Client: The surface my nanobody is meant to cover is a helical stretch and a short neighbouring strand, on a helix-turn-helix transcriptional regulator from Nostoc.

The target sequence is: MHKHYHFARAFKVTHGLSPYQYVLRCRLELAQQLLQNQKRSLVQVAVEAGFGNQNHMTSVFQRMLNTTPKRSQQEMSNILDHT

The starting nanobody, numbered sequentially along its chain, is: QVQLQESGGGLVMTGGSLRLSCAVSGRTIDYFTMAWFRQAPGKEREFVSGMRIILEITYSADSVKDRFTISRDKTKNTVYLQMNSLKPEDTAVYYCAALRVGSGDDISEPSDYNYWGQGTQVTVSS

The predicted pose of the binder on its target:
């Protein structure tokens, strides 16, 4: 059964971004999701998220999120275990 | 701990504008999809607008998409809802909500959201 009511639209806020910058943002979101798993190394996250290497991932985090992957991973561990 | 606090509600005439704010403490908004919901008396809480913060993708209910705009200010760790051309049917308590990235794709489902504010009243008079 299909539900088609009041569906939200994507892409309204992405004007002015190049396709490359948009892809980088998608990689950032995936990296944040992967960082929730405390057993993955930062190198593994960088490869799996499509940055290729940890240095590139870190530079994109600093530029776009004003943080680092390590800091983000530490903060995620502090909020995931609460009931 | 993550806390959300709405502000900016009030009484406004039909056709007027308001800007709601949702200040987030405890974590950067980059960890979340942020959204606004509203609830009028006797009705269920309904989705108004949301934003996947990292992607800067926004979503809006059809009834408000030409009048309401969600935005954010990372330096203040705050999300806004600019409400223009207000109508009496926009009268409701407006809630800010946060959903951790990776928790699902249905931005419009209230039960998916991890954190909620206490709400701010918006009243639009004729």
């Amino acid at each position: 059964m299909h539900k088609h009511y009041h569906f939200a639209r994507a892409f309204k806020v992405t004007h002015g971004l190049s396709p490359y910058q948009y892809v980088l943002r998608c990689r950032l979101e995936l990296a944040q999701q992967l960082l929730q798993n405390q057993k993955r190394s930062l190198v593994q996250v960088a490869v799996e998220a499509g940055f290729g290497n940890q240095n590139h991932m870190t530079s994109v985090f600093q530029r776009m999120l004003n943080t680092t992957p390590k800091r983000s991973q530490q903060e995620m561990s502090n909020i995931l275990d609460h009931t | 701990q993550v806390q959300l606090q709405e502000s900016g509600g009030g009484l406004v005439m039909t056709g007027g504008s308001l800007r709601l704010s949702c200040a987030v403490s405890g974590r950067t908004i980059d960890y979340f999809t942020m959204a606004w919901f509203r609830q009028a008396p006797g009705k269920e809480r309904e989705f108004v607008s949301g934003m996947r913060i990292i992607l800067e993708i926004t979503y809006s209910a059809d009834s408000v998409k030409d009048r309401f705009t969600i935005s954010r200010d990372k330096t203040k760790n705050t999300v806004y809802l600019q409400m223009n051309s207000l109508k009496p049917e926009d009268t409701a308590v407006y809630y800010c909500a946060a959903l951790r990235v990776g928790s699902g794709d249905d931005i419009s489902e209230p039960s998916d959201y991890n954190y909620w504010g206490q709400g701010t009243q918006v009243t639009v008079s004729s």

Consultant: Nothing here is measured: both structures and outcomes come from a prediction model. Each trial mutates the parent sequence, the best binder so far. The starting design has no reliable pose.

Client: Is predicted binding weaker or stronger with p.Glu56Trp, in CDR2?

Consultant: Neither. The tryptophan lies against target His15 and Leu17, but those contacts bring no clear gain, so the parent sequence stays.

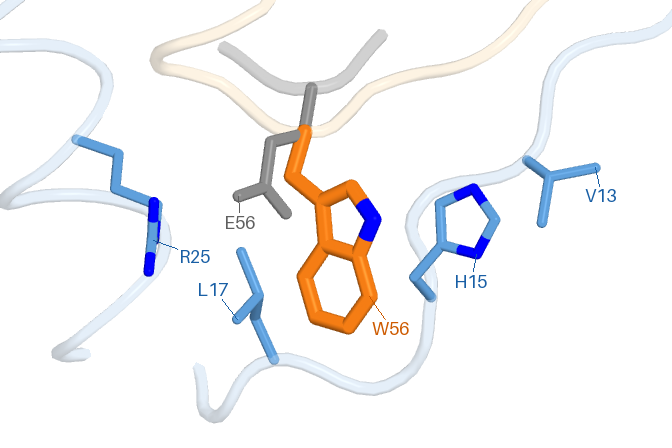
The p.Glu56Trp site near target His15 and Leu17, with the old side chain gray, the new one orange and target residues blue. Each close-up shows one of several predicted models, with close polar atoms joined by dashes; the text counts only contacts that most of the models share.

Client: What do p.Arg27Tyr in CDR1 and p.Glu56Leu together do to the complex?

Consultant: They greatly strengthen it in the prediction, giving a new parent sequence. Tyr27 rests on target Glu75, Asn78 and Ile79, and Leu56 on target Arg25. Trading charges for an aromatic ring and an aliphatic group probably helps the binder settle, though neither mutation can take sole credit.

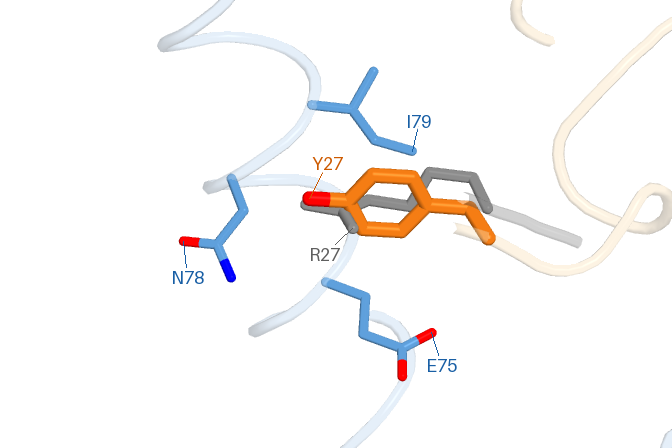
The p.Arg27Tyr site beside target Glu75, Asn78 and Ile79.

Client: Would the binder bind better or worse after p.Ile54Trp, in CDR2?

Consultant: Far worse, the model predicts. Ile54 nestles among target Arg25, Leu28, Glu29 and Gln32, with a backbone hydrogen bond to Arg25. With tryptophan there is no dependable pose, suggesting that its ring is too bulky here.

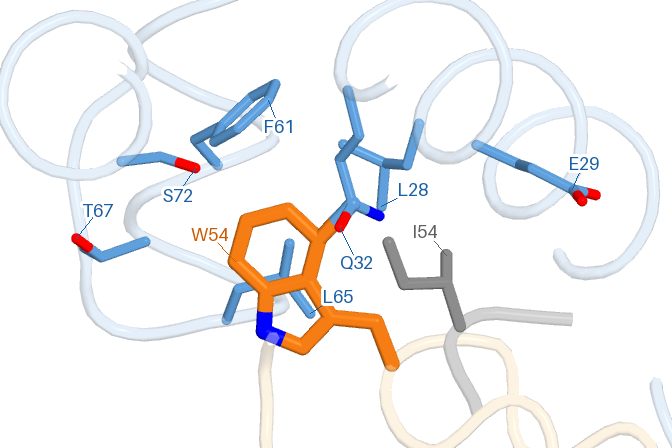
The p.Ile54Trp site with target Leu28, Glu29 and Gln32.

Client: Pick the word for the p.Arg100Leu variant's binding: stronger or weaker?

Consultant: Stronger, as modelled, and it joins the parent sequence. In CDR3, Arg100 touches target Leu80, whereas leucine reaches both Ile79 and Leu80. A nonpolar side chain plausibly suits that greasy patch better, even though binder Tyr27 loses touch with target Asn78.

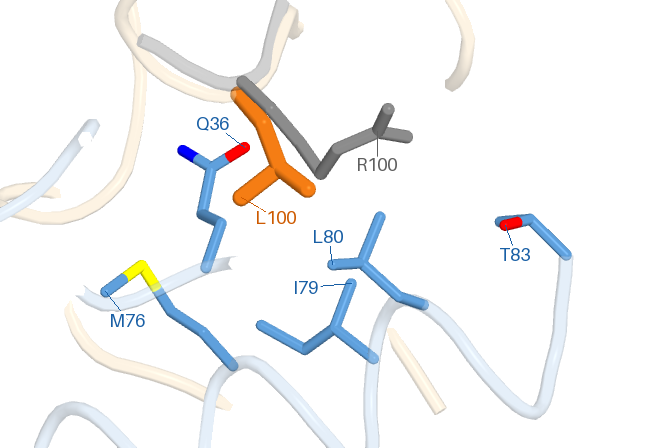
The p.Arg100Leu site near target Ile79 and Leu80.

Client: Weaker or stronger with p.Tyr31Gln, in CDR1?

Consultant: Much weaker, by prediction. Tyr31 spans target Gln32, Ser72, Glu75, Met76 and Ile79 and hydrogen-bonds to Glu75. Glutamine keeps that bond and the Met76 contact, so the ring's broad packing seems to be what matters. Small gains appear elsewhere, but binder Thr58 and Tyr59 lose contacts around the target strand.

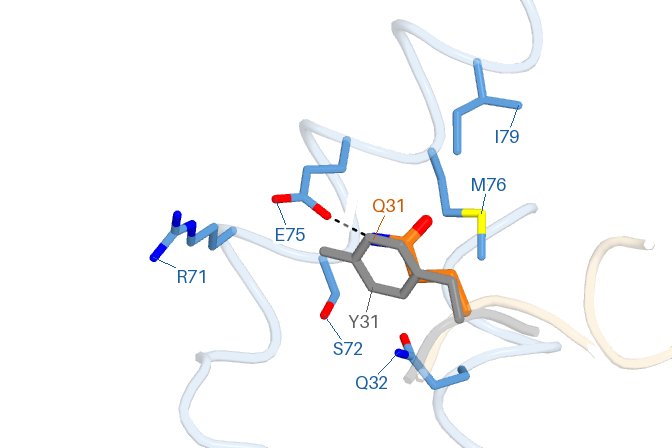
The p.Tyr31Gln site among target Gln32, Ser72, Glu75, Met76 and Ile79.

Client: What does p.Leu55Asp, in CDR2, do to the strength of the complex?

Consultant: It sharply weakens the modelled complex. Leu55 lies across target Arg25, Cys26 and Glu29, while the aspartate variant finds no reliable pose. It probably gives up nonpolar packing and brings a negative charge close to Glu29.

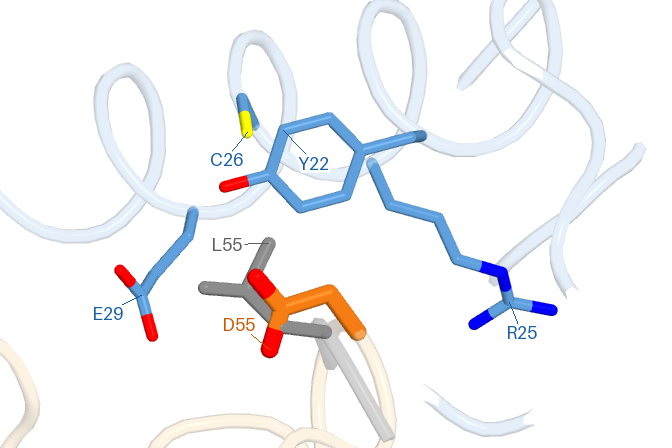
The p.Leu55Asp variant laid onto the parent sequence's pose, near target Arg25, Cys26 and Glu29.

Client: Better or worse after p.Leu55Ile with p.Ile57Val, both in CDR2?

Consultant: Neither; predicted binding is similar, and the parent sequence stays. Ile55 keeps leucine's contacts and adds target Tyr22, while Val57 lets go of Tyr22 but retains target Lys12. Both swaps preserve aliphatic character, which may explain the tolerance.

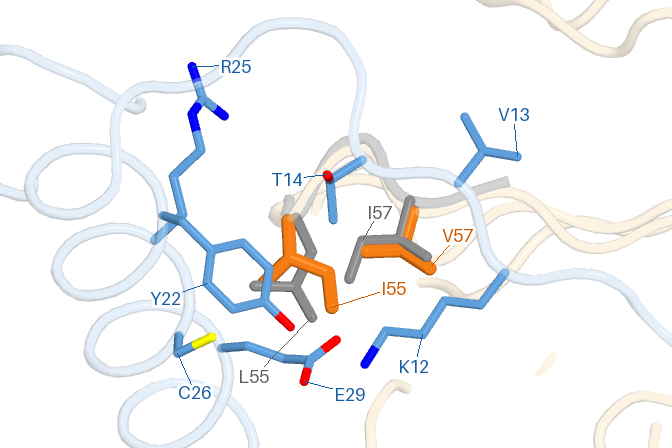
The p.Leu55Ile and p.Ile57Val sites with target Lys12, Tyr22, Arg25, Cys26 and Glu29.

Client: Which word fits p.Tyr59Leu in CDR2 plus p.Leu100Ser: stronger or weaker?

Consultant: Weaker, by a wide predicted margin. In the parent sequence, Tyr59 covers target Ala10 and Lys12, and Leu100 covers target Ile79 and Leu80. The variant has no trustworthy pose. Losing either the ring or the greasy side chain could be responsible.

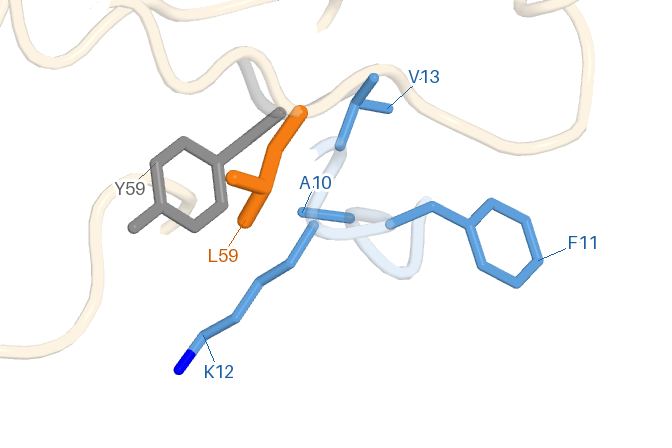
The p.Tyr59Leu site beside target Ala10, Phe11 and Lys12.

Client: Weaker or stronger with p.Gly102Leu and p.Tyr115His, both in CDR3?

Consultant: Far weaker, according to the model. Gly102 only grazes target Gln33, whereas Leu102 makes a backbone hydrogen bond to it. Tyr115 rests on target Thr83, but histidine merely brushes Thr83 and Ile79. Binder Phe32 gains target Ile79, yet binder Val101 loses its packing on target Glu29 and its backbone bond to Gln36. Either mutation might be unsettling the loop.

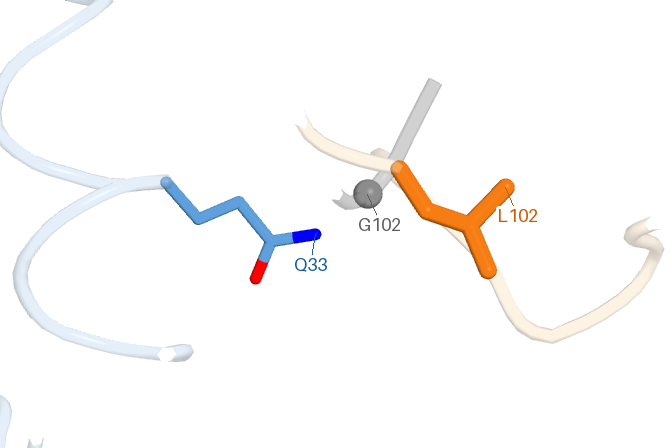
The p.Gly102Leu site next to target Gln33.

Client: What does p.Thr28Ser, in CDR1, do to the complex?

Consultant: Nothing notable is predicted, so it is not kept. Neither side chain holds a lasting target contact, and a new touch between binder Ile54 and target Leu65 makes no evident difference.

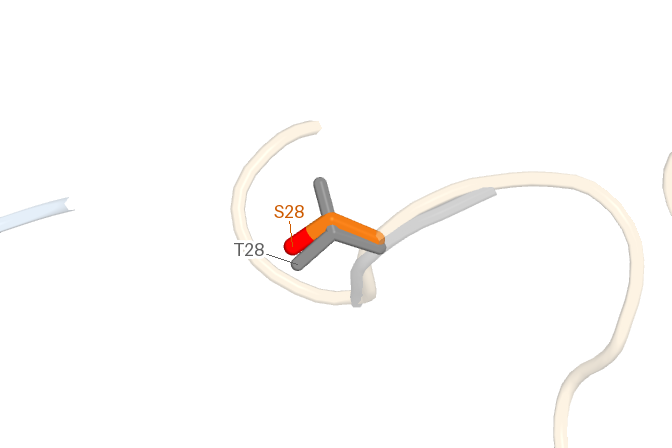
The p.Thr28Ser site, with no target residue close enough to draw.

Client: Would binding be better or worse after p.Asp30Leu in CDR1 and p.Tyr59His?

Consultant: Worse, in the prediction. Leu30 settles against target Leu65, which aspartate only skims, but His59 loses tyrosine's hold on target Ala10 and Lys12. Binder Ile57 also leaves Lys12, and Thr58 loses its hydrogen bonds to target Val13 and His15. That points toward position 59, though the trial cannot separate the mutations.

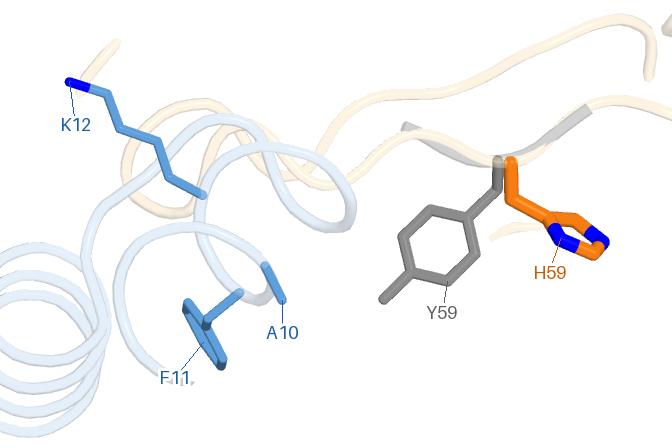
The p.Tyr59His site near target Ala10, Phe11 and Lys12.

Client: Pick the word for p.Asp30Asn with p.Ile57Val: stronger or weaker?

Consultant: Neither; they are computed to be about equal, and the parent sequence stands. Asn30 skims target Leu65, as aspartate does, and also Gln32. Val57 keeps target Lys12 and exchanges Tyr22 for Thr14. The charge at binder position 30 appears dispensable.

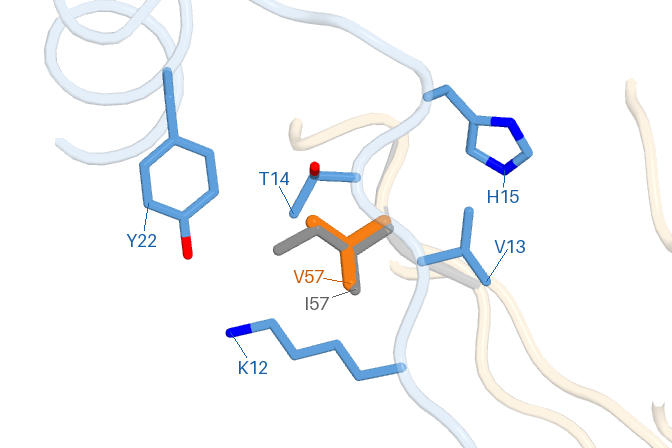
The p.Ile57Val site with target Lys12, Thr14 and Tyr22.

Client: Weaker or stronger with p.Tyr27Arg and p.Leu56Gly?

Consultant: Much weaker, as predicted by the model. Arg27 still touches target Glu75 and Ile79 and adds a hydrogen bond to Glu75's backbone. Gly56 loses leucine's contact with target Arg25, and binder Thr58 loses its bond to target His15. Glycine may loosen CDR2, but the missing tyrosine ring could also matter.

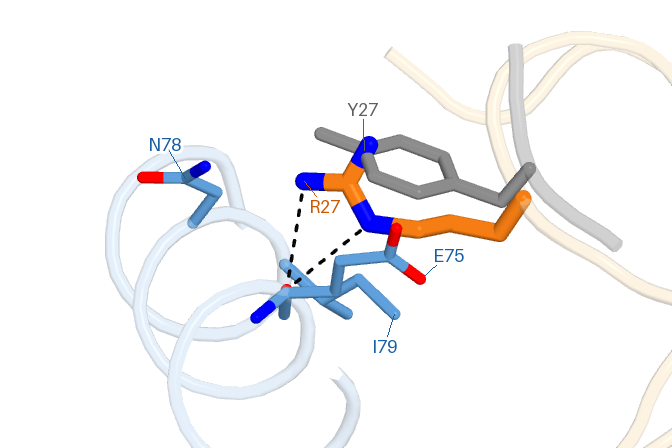
The p.Tyr27Arg site beside target Glu75, Asn78 and Ile79.

Client: What do p.Ile57Gly and p.Thr58Phe, in CDR2, do to the complex?

Consultant: They weaken it severely in the model, and the pose shifts. Gly57 gives up target Lys12 and Tyr22 and scarcely reaches Thr14. Phe58 leans on Thr14, without threonine's backbone pairing to target Val13 or its hydrogen bond to His15. Binder Tyr59 leaves Lys12, and Ser60 loses its backbone pairing with target Phe11. Together the mutations seem to peel the binder off the strand.

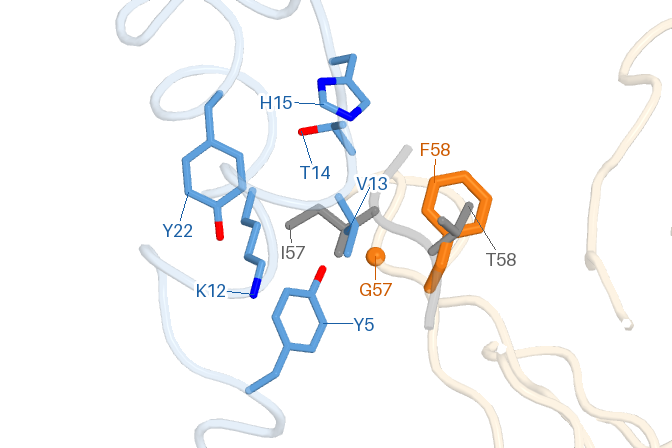
The p.Ile57Gly and p.Thr58Phe sites with target Lys12, Val13, Thr14, His15 and Tyr22.

Client: Better or worse after p.Ile57Val alone?

Consultant: Neither; it is expected to bind similarly and is not adopted. Isoleucine's packing on target Lys12 and Tyr22 gives way to glancing contacts with Val13, Thr14 and Tyr22. Its extra carbon apparently contributes little.

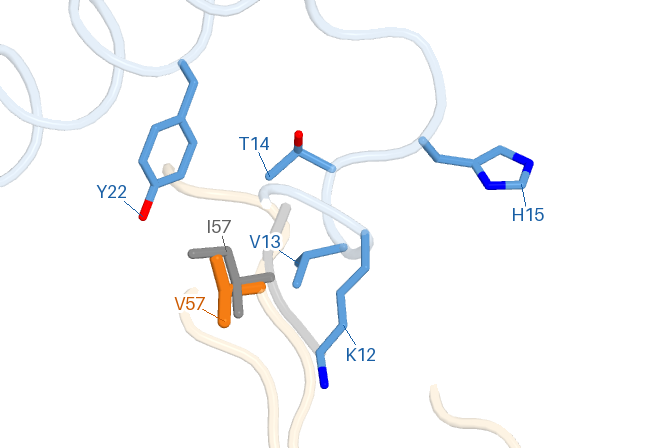
The p.Ile57Val site near target Lys12, Val13, Thr14 and Tyr22.

Client: And the word for p.Leu55Pro: stronger or weaker?

Consultant: Far weaker, by prediction. Leucine's contacts with target Arg25, Cys26 and Glu29 give way to no settled pose. Proline is nonpolar, but it is short and constrains the backbone, so it may distort the loop beside binder Ile54.

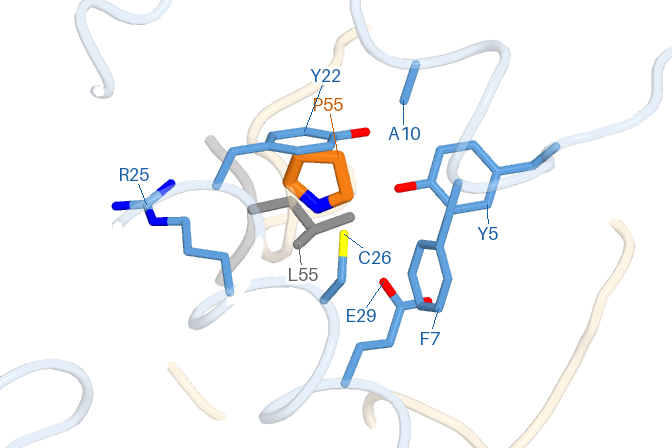
The p.Leu55Pro site near target Tyr22, Arg25, Cys26 and Glu29.

Client: Which design comes out best overall?

Consultant: The one carrying p.Arg27Tyr, p.Glu56Leu and p.Arg100Leu. It is predicted to bind far better than the start, with a confidently modelled interface.

Its sequence is: QVQLQESGGGLVMTGGSLRLSCAVSGYTIDYFTMAWFRQAPGKEREFVSGMRIILLITYSADSVKDRFTISRDKTKNTVYLQMNSLKPEDTAVYYCAALLVGSGDDISEPSDYNYWGQGTQVTVSS

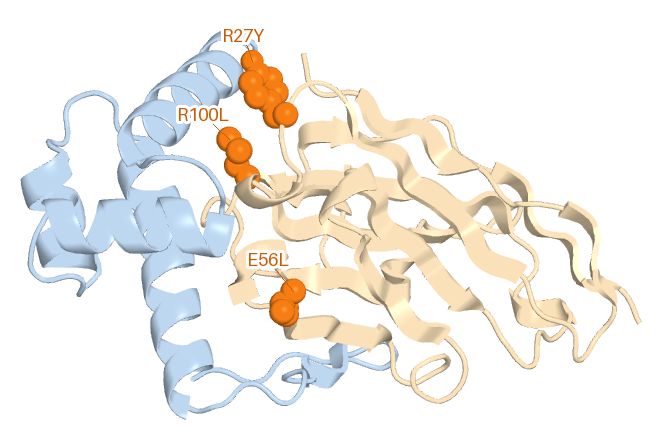
The whole final complex, with the target pale blue, the binder pale orange and side chains that differ from the start as orange spheres.

Client: So what does this target want from a binder?

Consultant: The predictions favor aliphatic side chains against the target helix from Arg25 to Gln32: isoleucine at binder position 54, and leucine or isoleucine at 55. Leu56 lies alongside, and binder Arg52 forms a salt bridge with target Glu29.

Around target Glu75 to Leu80, they favor tyrosine at binder position 31 and leucine at 100. Tyr27 also sits here, though its benefit is seen only together with Leu56.

Along the target strand, they favor preserved backbone pairing through binder Thr58 and Ser60, with tyrosine at 59 and isoleucine or valine at 57. Binder positions 28 and 30 tolerate the conservative swaps tried.

They disfavor tryptophan at binder position 54, aspartate or proline at 55, and glutamine at 31. Glycine at 56 or 57, replacing Tyr59 and disturbing CDR3 around Val101 also look risky, although that evidence comes from paired mutations.